Nanobody substitutions against the RNA-binding domain of a Mesorhizobium helicase

The target was the DEAD box helicase DbpA/CsdA RNA-binding domain-containing protein from an unclassified Mesorhizobium.

Target sequence, possibly a single domain: MERFGQRVRTRDVVPVPSGSPVRLSLGFLHGANTPEAARILVKRQLPLRTAHAILTEMVDHGKAFVTVPCVDDLLALKNELSSAGVIAKVHAPRPISVREVRDRT

Starting nanobody, numbered sequentially along the chain: QVQLVESGGGLVQPGGSLRLSCAASGFTISTYSMNWYRQVPGQGLEWVTSIFPGGNTKYADSVKGRFTVSRDNPKSTVSLQMNSLKPEDTGVYYCMAVDTTLTGEEHWGQGTQVTVSS

This is the structural model for those sequences.
Amino acid sequence: MERFGQRVRTRDVVPVPSGSPVRLSLGFLHGANTPEAARILVKRQLPLRTAHAILTEMVDHGKAFVTVPCVDDLLALKNELSSAGVIAKVHAPRPISVREVRDRT
Amino acid sequence: QVQLVESGGGLVQPGGSLRLSCAASGFTISTYSMNWYRQVPGQGLEWVTSIFPGGNTKYADSVKGRFTVSRDNPKSTVSLQMNSLKPEDTGVYYCMAVDTTLTGEEHWGQGTQVTVSS
Repeated sequence: MERFGQRVRTRDVVPVPSGSPVRLSLGFLHGANTPEAARILVKRQLPLRTAHAILTEMVDHGKAFVTVPCVDDLLALKNELSSAGVIAKVHAPRPISVREVRDRT
Repeated sequence: QVQLVESGGGLVQPGGSLRLSCAASGFTISTYSMNWYRQVPGQGLEWVTSIFPGGNTKYADSVKGRFTVSRDNPKSTVSLQMNSLKPEDTGVYYCMAVDTTLTGEEHWGQGTQVTVSS
């Protein structure tokens, strides 16, 4: 039955479909193993040059955003990044309004 | 400048088929991950499918077996063949490219309307 309440059943967690692109913000608290973090991102189809650039931005400015092309297991990705000292937070895909998209095209 | 333009949307009866196309300009799609999303009014964007530079594909469970994504790198186009369409597939379909050169940015098209209705 419910031990720690019905709060678990009404989670706001939005499923991230396996294989989908995932937009992340990347940060770190106590230093980061950026070569390892880069390898972790490359496993999700992010090219190495892009991974290096994003992690450099993260180190230089404390935060960086990236869309990771292929995420089969978001929890695993977050845990692997955390083990390399990188804290990932999930964001919705870049907000699309029909007006904003039209203005870009 | 990067541009994506979707086409091929329209009105179709349940069980019918449509083929969407996404034409890319200003970049070479061969090194990009290309994606389709859809939006039903009043709901957020739903990921539909991705096709990666090597040709591998991924599909949302709701479309697996009915939709097929393909890419034609020389023509800089991505296509989405949609079969056995259902009213639930109704929405605006957007093409999205993940910029894999330096920025990791998303590039989005303007969308094409698909309506599945009797």

Every structure and effect described here came from computational prediction rather than measurement.

The first candidate, E106L in the binder's CDR3, was predicted to diminish binding sharply. Glutamate had rested against target T67 and hydrogen-bonded to both it and the backbone of target R94. Leucine's side chain cannot form such bonds, which may explain why no reliable binding arrangement emerged.

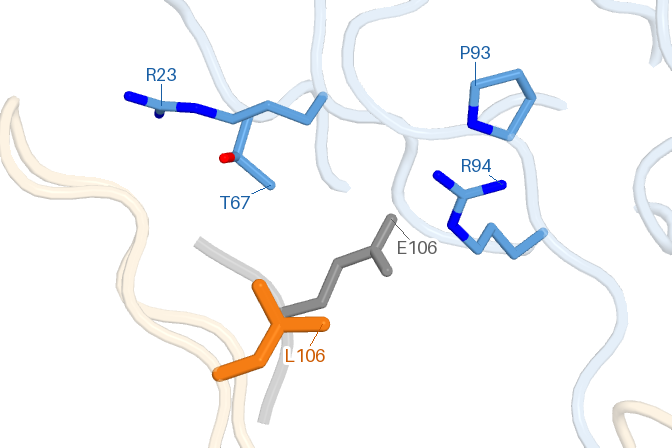
E106L near target R23, T67 and R94, with the old side chain gray, the new one orange and target residues blue. Throughout, dashed lines are the polar contacts of just the one model drawn; the text goes by what most predictions agree on, which may be fewer bonds.

T101L, also in CDR3, was predicted to bind far more weakly. The threonine had made a backbone hydrogen bond to T50 in a target helix, whereas the variant's placement was uncertain. Leucine keeps that backbone, so its bulk or missing hydroxyl may have unsettled the loop.

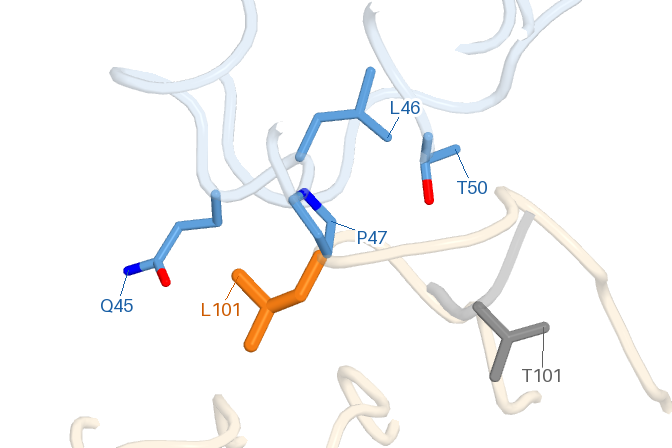
T101L laid onto the parent's pose, near target P47 and T50.

V98I in CDR3 was predicted to boost binding. Valine had touched only target T67, while isoleucine also reached target P21 and P69. Its extra carbon probably filled space between these nonpolar rings. This candidate became the parent, the design on which further substitutions were made.

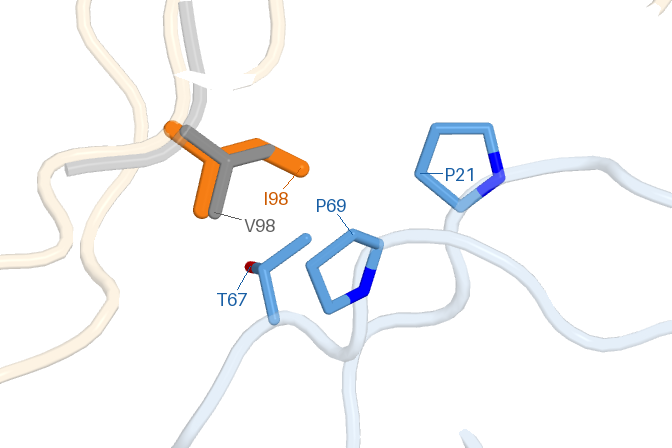
V98I with target P21, T67 and P69.

With I98S, predicted binding fell steeply, and the complex could not be modelled with confidence. Small, polar serine presumably could not replace isoleucine's packing against target P21, T67 and P69.

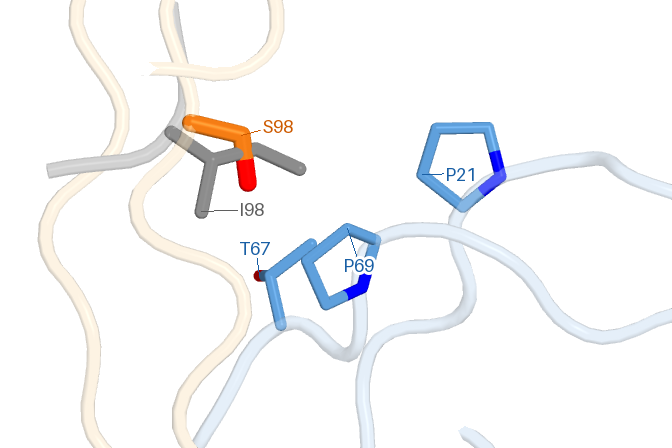
I98S laid onto the parent's pose, with target P21, T67 and P69.

S50T+F52E+T100S was predicted to diminish binding greatly, leaving no dependable pose. In the parent's CDR2, S50 had grazed target G19 and P21, and F52 had lain against target Q45, P69 and C70. In CDR3, T100 had contacted target P47 and made a backbone hydrogen bond to target T50. Putting a charge in place of the aromatic ring was a plausible cause, but no substitution was isolated.

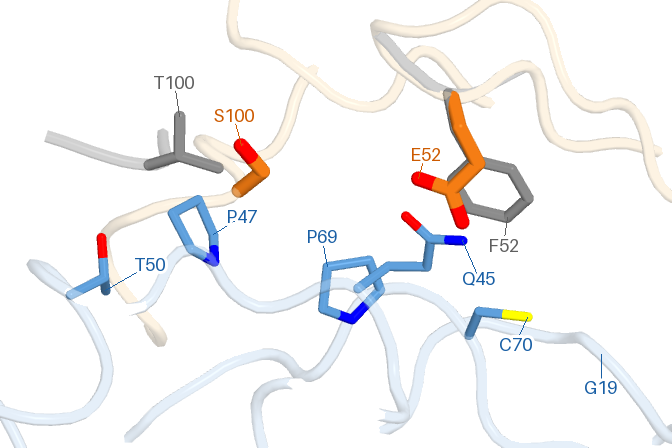
F52E and T100S laid onto the parent's pose, near target Q45, P47, T50 and P69.

E106S was predicted to bind much more weakly, again without a settled arrangement. Serine is polar but probably too short to span target T67 and R94 as glutamate had.

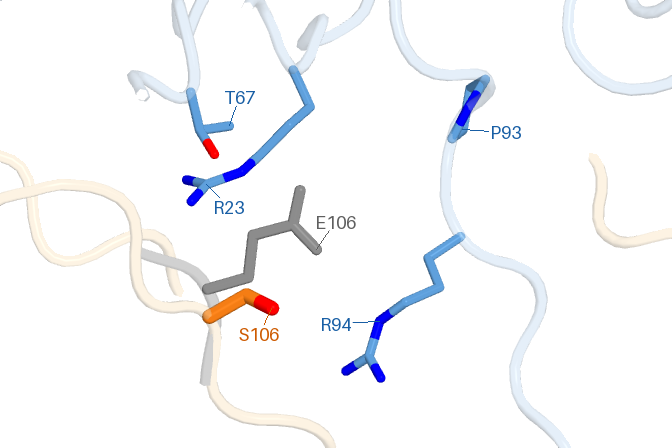
E106S near target R23, T67 and R94.

For N35F+M96A+T103I, the prediction was a large loss of binding. The binder's N35, in CDR1, had brushed target P21, and its M96, in CDR3, had packed against the same proline. Binder T103 had lightly touched target I54 and F65. The variant gave no trustworthy structure, and the three effects could not be separated.

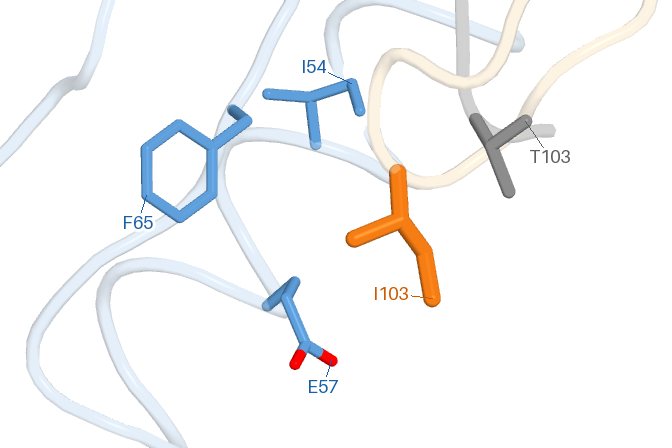
T103I near target I54, E57 and F65.

N35I was predicted to diminish binding. Isoleucine pressed against target P21 more fully than asparagine had, but binder M96 and I98 lost their contacts with it, and binder G104 lost its backbone hydrogen bond to target T67. Binder T103 gained contact with target E57, and E106 a salt bridge with target R23, apparently without compensating. The new side chain may have crowded its neighbours.

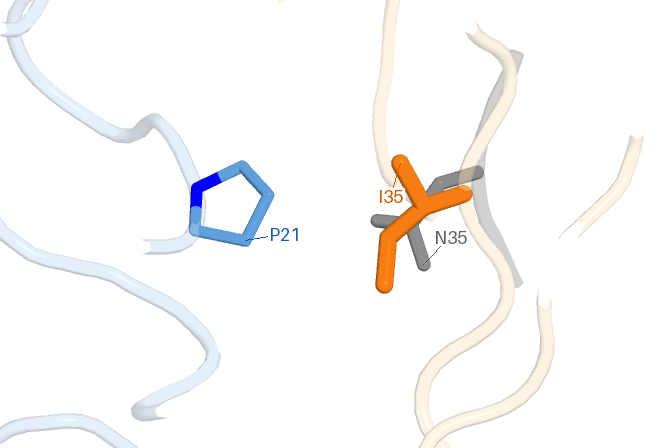
N35I beside target P21.

E106W was predicted to weaken binding drastically and yielded no convincing pose. With a nonpolar, a small polar and now an aromatic replacement all faring poorly, glutamate's reach and carboxylate seemed important near target T67 and R94.

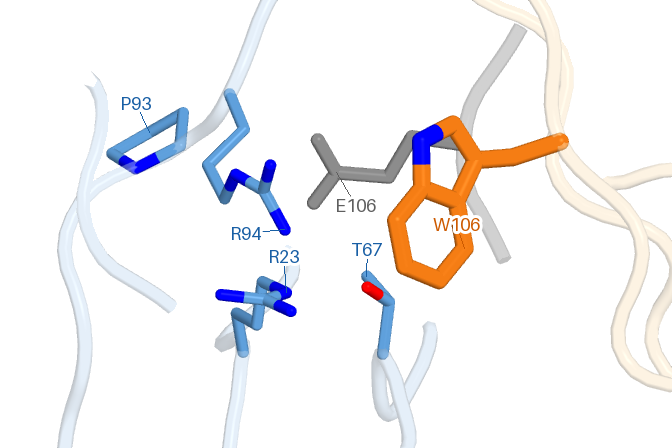
E106W laid onto the parent's pose, near target R23, T67 and R94.

F52M+L102H+G104N was predicted to bind far more weakly, and the binder adopted a different pose. Its residue 52 left target Q45, P69 and C70 and merely skimmed D60, while residue 102 moved from the edge of target A53 and I54 to L29. Residue 104 traded its backbone bond with target T67 for a hydrogen bond to the F28 backbone and packing against L29 and I87. Which substitution drove the move was unclear.

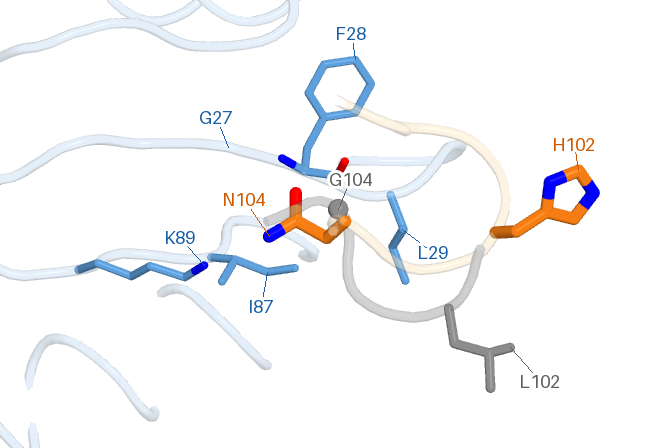
G104N and L102H near target F28, L29 and I87, with the parent laid onto the variant's pose.

N35V+D99G+L102K was predicted to bind more tightly and became the parent. Binder V35 packed against target P21, and K102 settled against target A53, which leucine had only grazed. Binder residue 99 had no stable contact before or after. The pose shifted, costing the contacts of binder M96 with target P21 and T100 with target P47, along with G104's bond to target T67. Valine may have fitted where the larger isoleucine crowded, or glycine may have relaxed CDR3, but none could be credited individually.

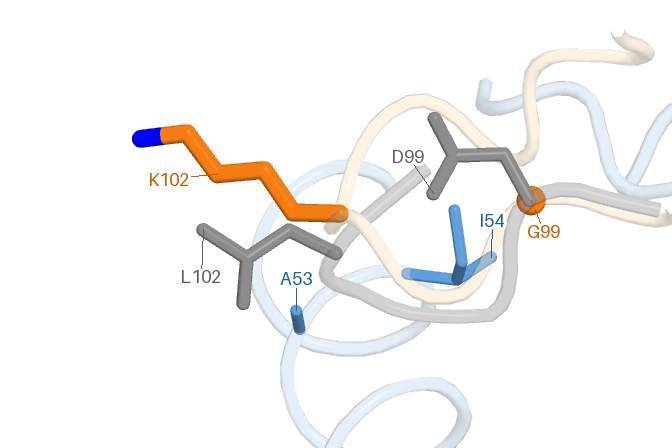
L102K and D99G, with target A53 and I54.

G104Y left predicted binding about the same. Glycine had by now only brushed target I54, F65 and T67, whereas tyrosine lay against F65. The pose adjusted, and binder G99 gained a backbone hydrogen bond to target T50. These additions brought no clear benefit, so glycine stayed.

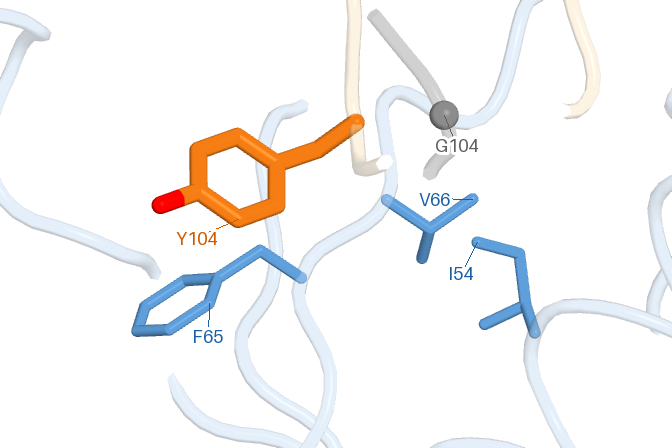
G104Y with target I54, F65 and V66.

The reversion I98V was predicted to diminish binding. The pose shifted, and valine retained target T67 but lost P21 and P69, supporting the inference that isoleucine's extra reach mattered.

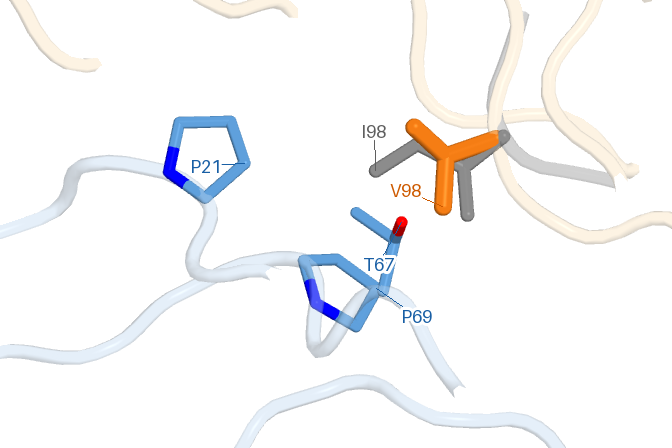
I98V with target P21, T67 and P69.

T31I in CDR1 made little difference to predicted binding and was not kept. Both side chains only skimmed target P47, suggesting a peripheral position. As the pose moved, framework L45 gained contact with target P95, while binder T100 lost its bond to target T50.

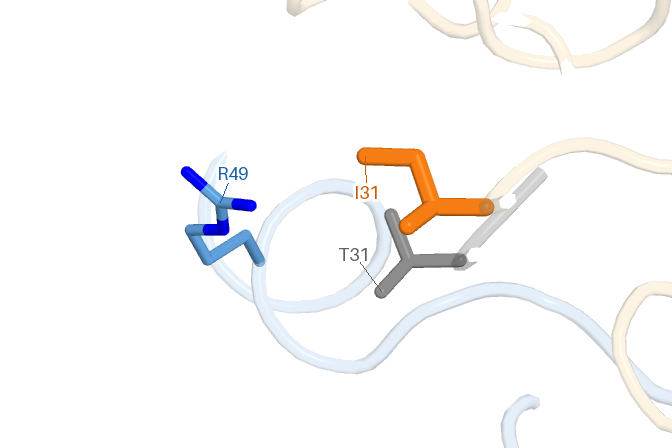
T31I near target R49.

P53Y in CDR2 was predicted to boost binding. Proline had scarcely reached target Q45, but tyrosine packed against both Q45 and P47, probably because its broad ring could cover this loop. The pose shifted, and binder E106 gained packing against target R23. This candidate became the parent.

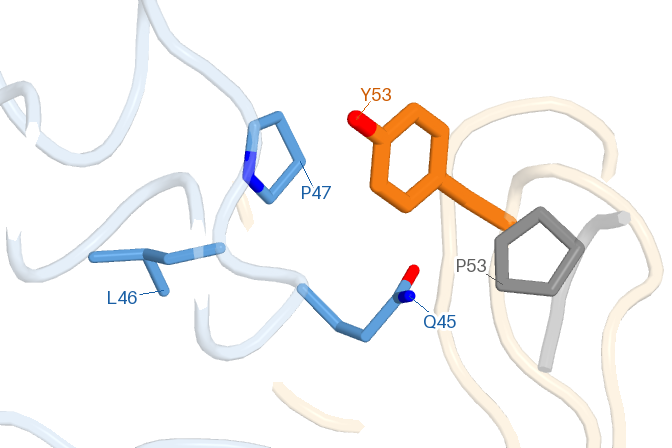
P53Y with target Q45, L46 and P47.

T103V in CDR3 left predicted binding essentially unchanged. Valine kept threonine's contacts with target I54 and F65 and added E57 and A64, while framework Y94 lost contact with target I96. The hydroxyl seemed dispensable, but removing it offered no advantage, and the parent stood.

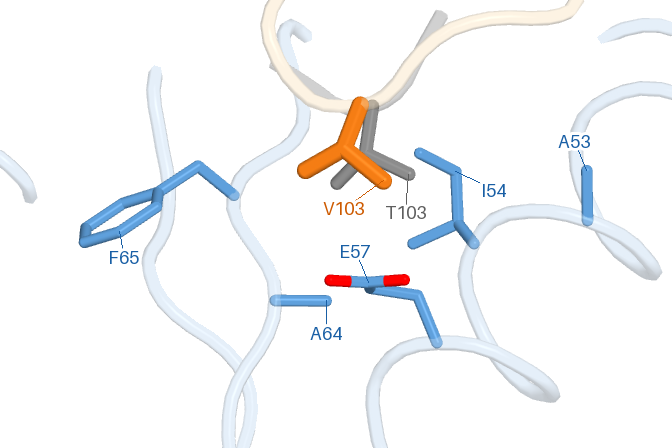
T103V with target I54, E57, A64 and F65.

The best design carried N35V+P53Y+V98I+D99G+L102K. It was predicted to bind far more tightly than the start, with a confidently modelled interface.

Final sequence: QVQLVESGGGLVQPGGSLRLSCAASGFTISTYSMVWYRQVPGQGLEWVTSIFYGGNTKYADSVKGRFTVSRDNPKSTVSLQMNSLKPEDTGVYYCMAIGTTKTGEEHWGQGTQVTVSS

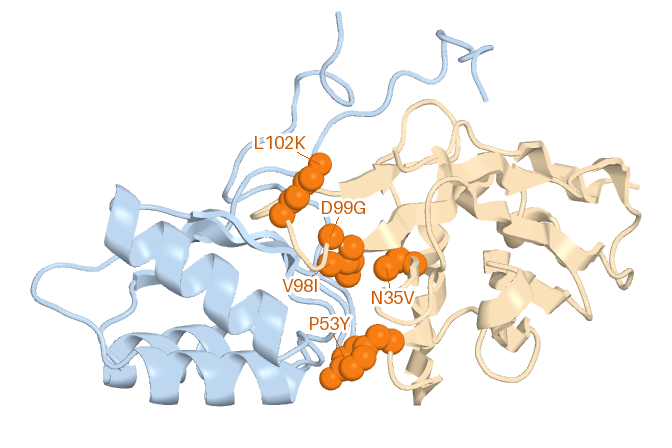
The final complex, with the target pale blue, the binder pale orange and side chains that differ from the start as orange spheres.

Overall, the predictions favored well-fitted nonpolar and aromatic side chains over the target's proline-rich loops. Binder I98 lay against target T67 and P69 and outperformed valine and serine. Binder F52 and Y53 together covered target Q45, P47, P69 and C70, while V35 met target P21 and framework W47 covered P17 and G19 through P21. Framework L45, Y94 and W108 gathered around target I96.

Among polar contacts, the predictions favored glutamate at binder position 106, which ended with a hydrogen bond to target T67 and a salt bridge to R23. Binder K58, never varied, paired with target D72, and the backbones of T100 and G104 bonded to target T50 and F65, respectively. The predictions argued against replacing E106, shrinking I98, or putting leucine at binder position 101 or isoleucine at 35, and gave no reward for greater hydrophobicity at 31, 103 or 104.